Minibinder replacements against a MarR family transcriptional regulator

The target was a MarR family transcriptional regulator from Eubacteriales.

Target sequence: MMRQPYQLNKLISIIHRHGQRFFDRELFEGVKSGQQFFLVRIYENQGISMQELAGLGYFDKGTVTRAVQQLIDKEYILKETDAKDRRLCHLYTTPKALPQVEEVYEVGRHWNEILMDGLTEQEKEQAAKLLGKMAENAYQSIKNKKVY

Starting binder sequence: MEELKKLAAEFQKKYGLSEKNAKALAKQYLMLLEVQKSISGDDSSLSKKQEENLEKAAEYWAKEYRKEEQ

All structures were computed models of target and binder, and all binding outcomes were predictions drawn from them rather than measurements.

The first mutant, Q36F, replaced a binder glutamine that hydrogen-bonded to the backbone of target E44. It was predicted to bind less avidly than the reference (the best design so far, here the starting binder). No reliable complex emerged, probably because phenylalanine cannot supply that side-chain hydrogen bond.

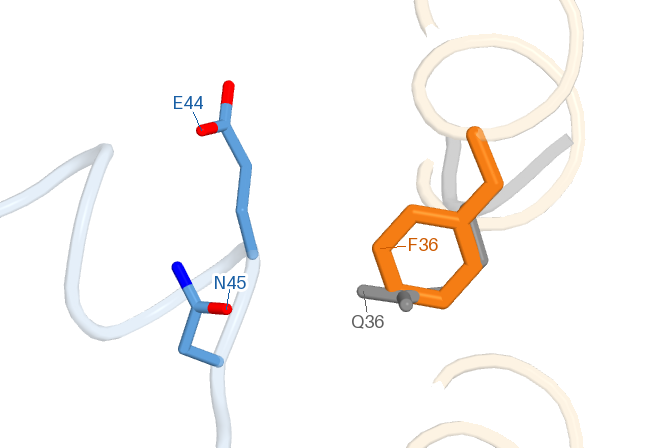
Q36F beside target E44 and N45, with the old side chain gray, the new one orange and target residues blue. Here and below, any dashes link polar atoms that lie close in one sampled model; some don't hold up in repeat predictions, and the text doesn't count them.

V35I enlarged a binder side chain resting against target E44. Binding was expected to be on par with the reference. Isoleucine also reached target Y43 and Y105, but the wider contact brought no evident benefit and the replacement was set aside.

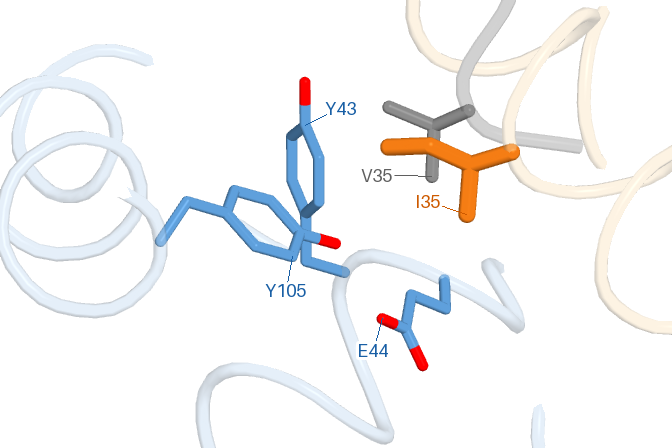
V35I with target Y43, E44 and Y105.

Q28N/V35I/N53S/A57G changed both contacting helices of the binder. Q28 had touched target L98, V35 had touched E44, and N53 and A57 had lain against Q46, with N53 bonding to its backbone. Predicted binding was greatly enhanced, and this mutant became the reference. N28 hydrogen-bonded to target Y43, as did the binder backbone at 28 and 32. S53 bonded to the backbone of both E44 and Q46, I35 reached Y105, and G57 only grazed Q46. Smaller side chains may have let the binder settle closer, although no single replacement could be credited.

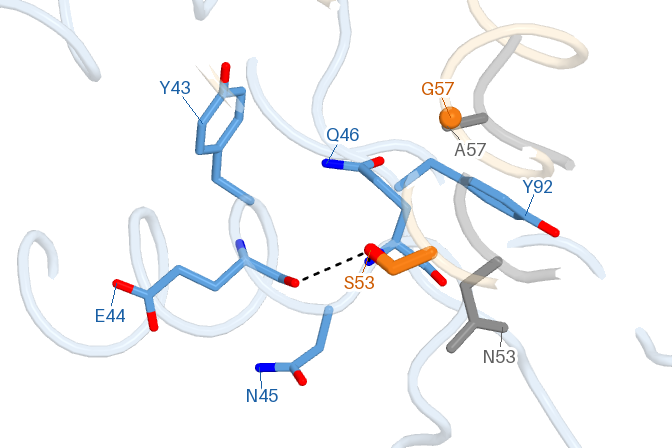
N53S and A57G with target Y43, E44, N45, Q46 and Y92.

Q36F was then made in the new reference, where the glutamine still bonded to the backbone of target E44. The mutant was predicted to bind far less avidly. Again no dependable complex formed, suggesting that the added hydrogen bonds could not make up for this one.

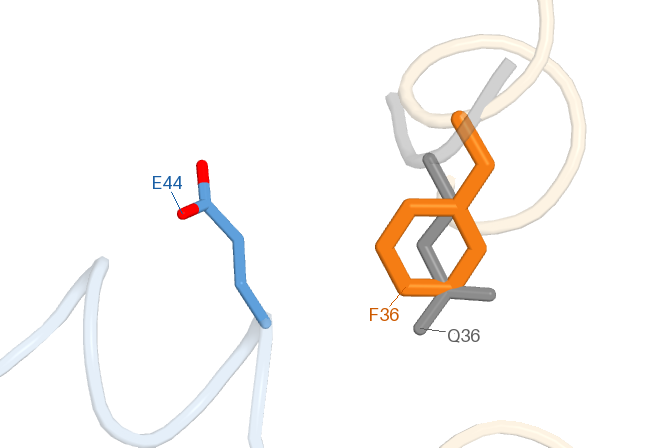
Q36F with target E44.

L32W/Q36H/S53Y/W61H replaced L32, which lay on target Y43 and E44, and three residues that bonded to the target backbone: Q36 at E44, S53 at E44 and Q46, and W61 at T93. Much weaker binding was expected. The mutant had no well-defined placement, and either crowding at 32 and 53 or disrupted hydrogen bonds could have been responsible.

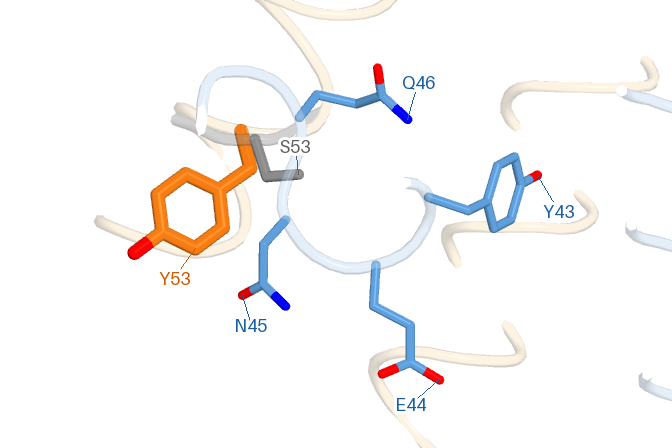
S53Y, laid onto the earlier design's pose, with target Y43, E44, N45 and Q46.

In M31L/I39V/Y60H/E64N, binder M31 had contacted target Y43, L98, V101, E102 and Y105, while I39 had touched E44, Y60 had covered L78 and Y92, and E64 had met P95. Predicted binding was sharply reduced, with no credible complex. Shortening four contacting side chains at once may have cost too much packing.

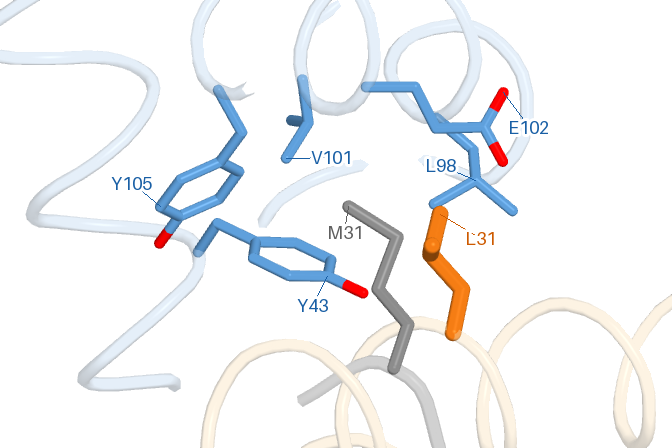
M31L with target Y43, L98, V101, E102 and Y105.

L32A/I35M/K56R altered binder L32 on target Y43 and E44, I35 on E44 and Y105, and K56, which brushed Q46, G47 and Y92. The mutant was predicted to bind far less avidly than the reference and could not be placed reliably. Loss of the leucine's packing was one plausible cause, though it was not tested alone.

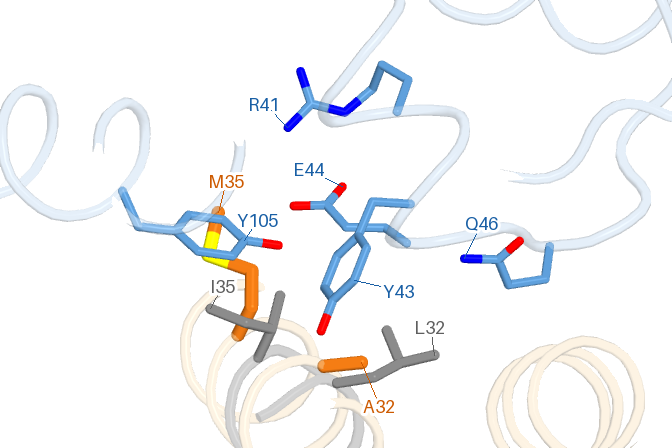
I35M and L32A with target R41, Y43, E44, Q46 and Y105.

Q36D/K56N/K63E replaced the glutamine bonded to target E44 and two binder lysines, K56 grazing Q46, G47 and Y92, and K63 grazing E80. Binding was expected to be much weaker, and no convincing complex appeared. All three replacements made the binder more negative, which probably suited an acidic target surface poorly.

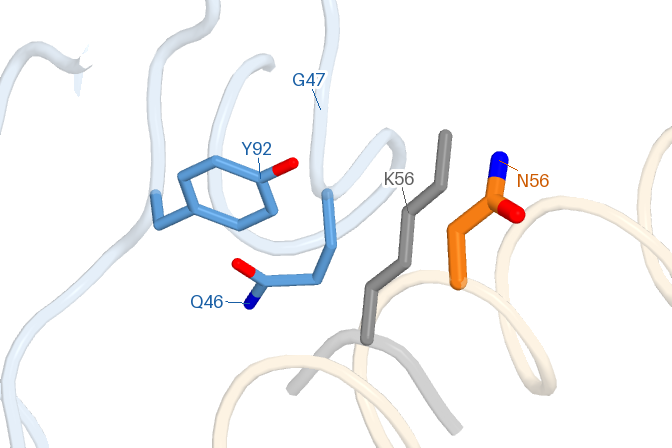
K56N with target Q46, G47 and Y92.

N28M/L32Y/I39N/Y65W changed binder N28 and L32, both hydrogen-bonded to target Y43, along with I39 on E44 and Y65 on P95. Predicted binding fell steeply, leaving no trustworthy model. Methionine could not reproduce the asparagine's side-chain bond, and the larger rings may have fitted badly, but these effects were not separated.

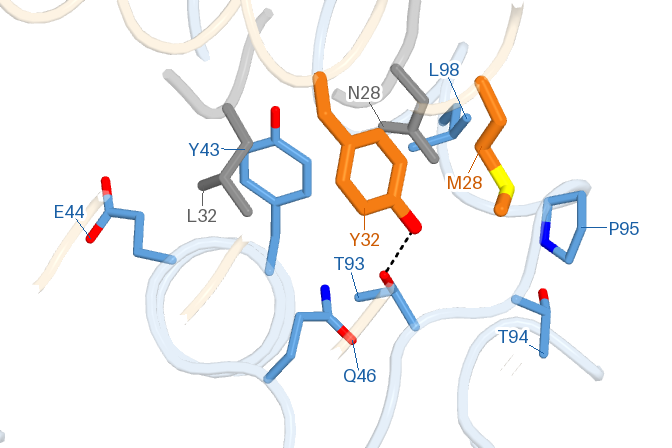
L32Y and N28M with target Y43, E44, Q46, T93, T94, P95 and L98.

S53H replaced the binder serine that touched target N45 and bonded to the backbone of E44 and Q46. The mutant was predicted to bind less avidly. Histidine kept the N45 contact and the Q46 bond but lost the E44 bond, and binder M31 lost contact with target V101. This loop seemed to prefer a small polar partner.

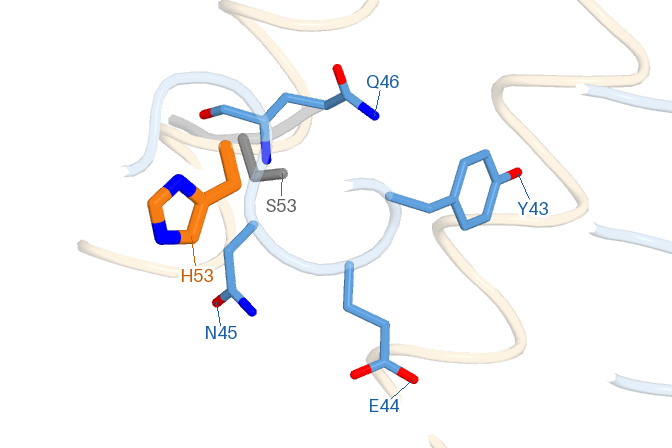
S53H with target Y43, E44, N45 and Q46.

K56E reversed the charge of a binder residue only lightly touching target Q46, G47 and Y92. Far weaker binding was expected, and no reliable complex was found. Such faint contacts did not explain the size of the loss. Longer-range repulsion from the target's glutamates was a possibility.

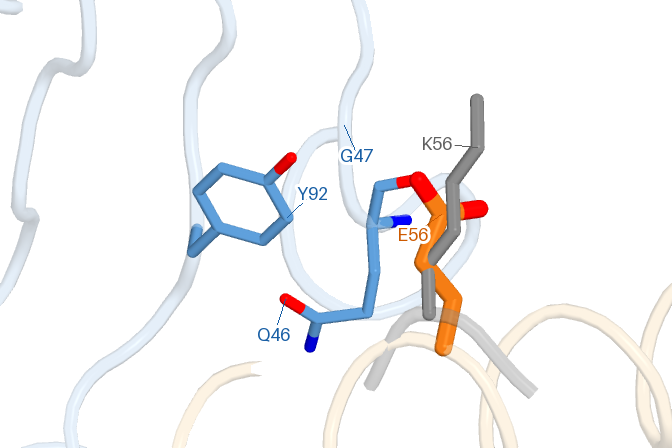
K56E with target Q46, G47 and Y92.

M31L/I35V/K56M shortened binder M31 and I35, which shared target Y105, and removed the charge of K56 near Q46. Modelled binding was greatly reduced, with no settled placement. Since valine at 35 had earlier matched isoleucine, the lost charge was a suspect, though the combination left this open.

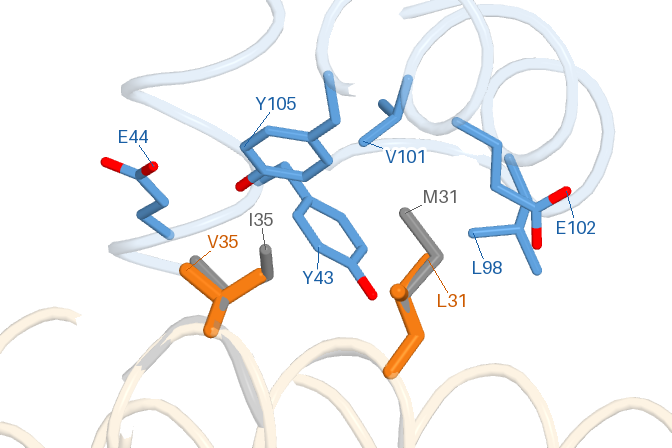
M31L and I35V with target Y43, E44, L98, V101, E102 and Y105.

M31P/L32Q/I35G/I39W replaced four hydrophobic residues on the binder's second helix that together covered target Y43, E44 and the stretch from L98 to Y105. The mutant was predicted to bind far less avidly and gave no credible complex. Proline and glycine both tend to destabilize helices, so the helix may have suffered along with its packing.

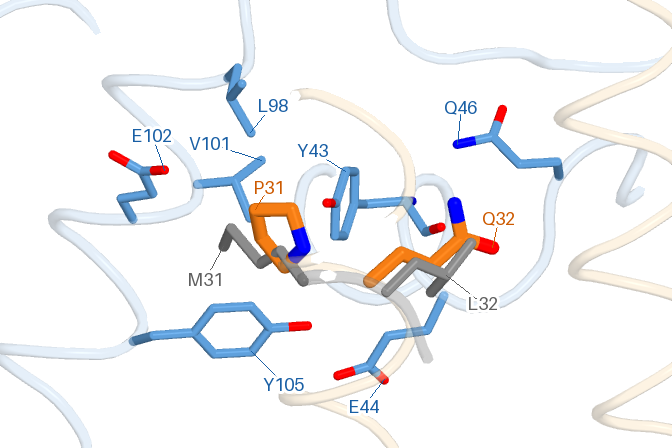
M31P and L32Q with target Y43, E44, Q46, L98, V101, E102 and Y105.

S38E/K56R/Y60F changed binder S38, which had no steady target contact, K56 near target Q46, and Y60 on L78 and Y92. Stronger binding was expected, and the mutant became the reference. R56 lay against Q46 and bonded to its backbone, F60 added contact with E80, and E38 made no lasting contact. The arginine and phenylalanine seemed the likelier contributors, but neither was isolated, and K56R had also been part of a much weaker mutant.

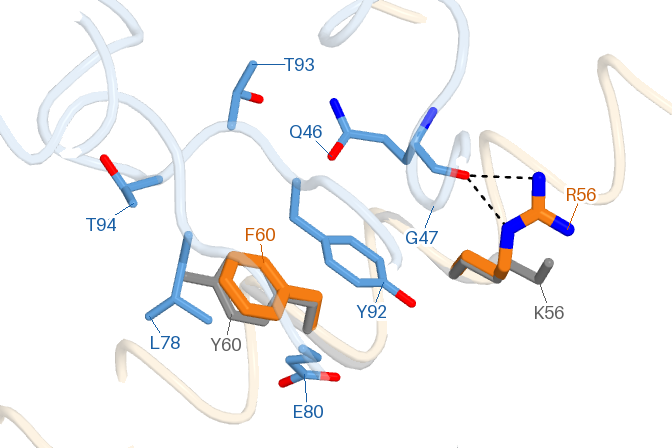
Y60F and K56R with target Q46, G47, L78, E80, Y92, T93 and T94.

M31L was next made alone, replacing the binder methionine that spanned target Y43, L98, V101, E102 and Y105. Predicted binding was essentially unaltered, and the reference stayed. Leucine retained only Y43 and E102, so the methionine's other contacts apparently mattered little. This also suggested that M31L alone had not caused the earlier losses.

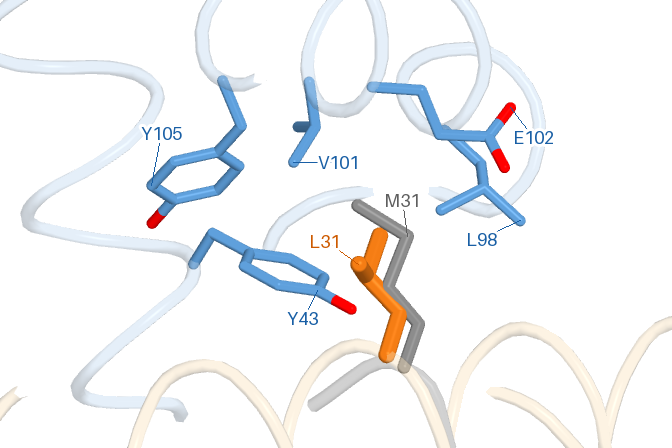
M31L with target Y43, L98, V101, E102 and Y105.

F60N removed the binder ring lying across target L78, E80 and Y92. The mutant was predicted to bind less avidly. Asparagine touched only Y92, although binder E64 picked up L78. A small polar side chain probably covered these strands less well than an aromatic one.

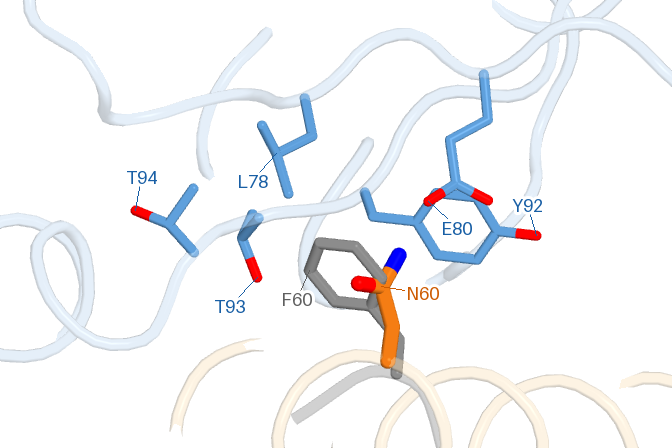
F60N with target L78, E80, Y92, T93 and T94.

K49A/W61L/K63E replaced binder K49, which brushed target N45, K63, now salt-bridged to E80, and W61, which touched Y43, Q46 and P95 and bonded to the T93 backbone. Much weaker binding was expected. A49 and E63 made no steady contact, L61 touched only P95 and L98, and the binder's backbone bonds to Y43 disappeared. Losing the tryptophan and the salt bridge together probably loosened the whole interface.

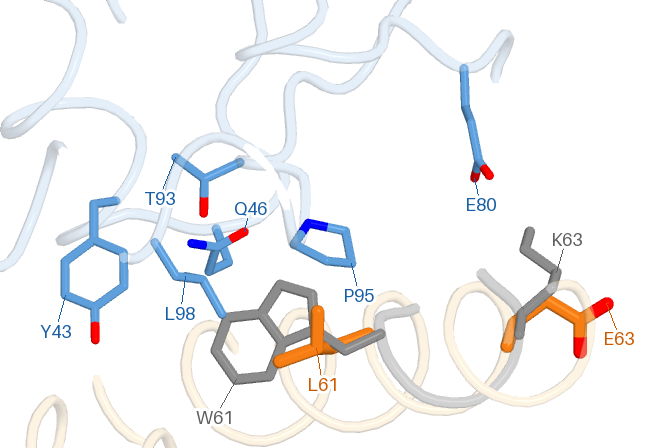
W61L and K63E with target Y43, Q46, E80, T93, P95 and L98.

M31F put a ring in place of the binder methionine contacting target Y43, L98, V101, E102 and Y105. Predicted binding was enhanced, and the mutant became the reference. F31 touched only Y43, E102 and Y105. As leucine had brought no gain, an aromatic fit against the two tyrosines seemed to matter more than breadth of contact.

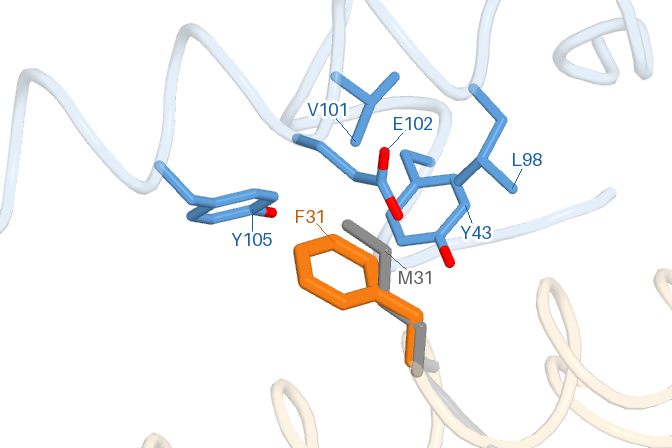
M31F with target Y43, L98, V101, E102 and Y105.

That mutant was the best overall, carrying Q28N/M31F/V35I/S38E/N53S/K56R/A57G/Y60F, and was predicted to bind far more strongly than the starting binder. In its model, binder E34 and E38 also formed salt bridges with target R109, while R56 touched Q46 without the earlier hydrogen bond.

Final binder sequence: MEELKKLAAEFQKKYGLSEKNAKALAKNYLFLLEIQKEISGDDSSLSKKQEESLERGAEFWAKEYRKEEQ

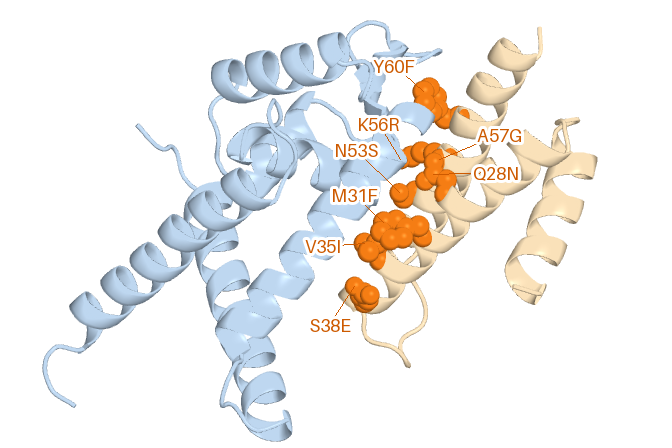
The final complex, with the target pale blue, the binder pale orange and side chains that differ from the start as orange spheres.

Overall, the predictions favored a binder that hydrogen-bonded to target Y43 and the E44 to Q46 backbone, using N28, Q36 and a small polar S53. Around this they favored aromatic rings: F31 against target Y43 and Y105, F60 across L78 and Y92, and W61 by P95 with its bond to T93. Hydrophobic residues at binder 32, 35 and 39 completed the packing, with positive side chains at 56 and 63. Support for N28, L32, I39, W61 and K63 came only from contacts and combined replacements. Single replacements argued against phenylalanine at 36, histidine at 53, glutamate at 56 and asparagine at 60, while combined ones cautioned against helix breakers and added negative charge near target E44 and E80.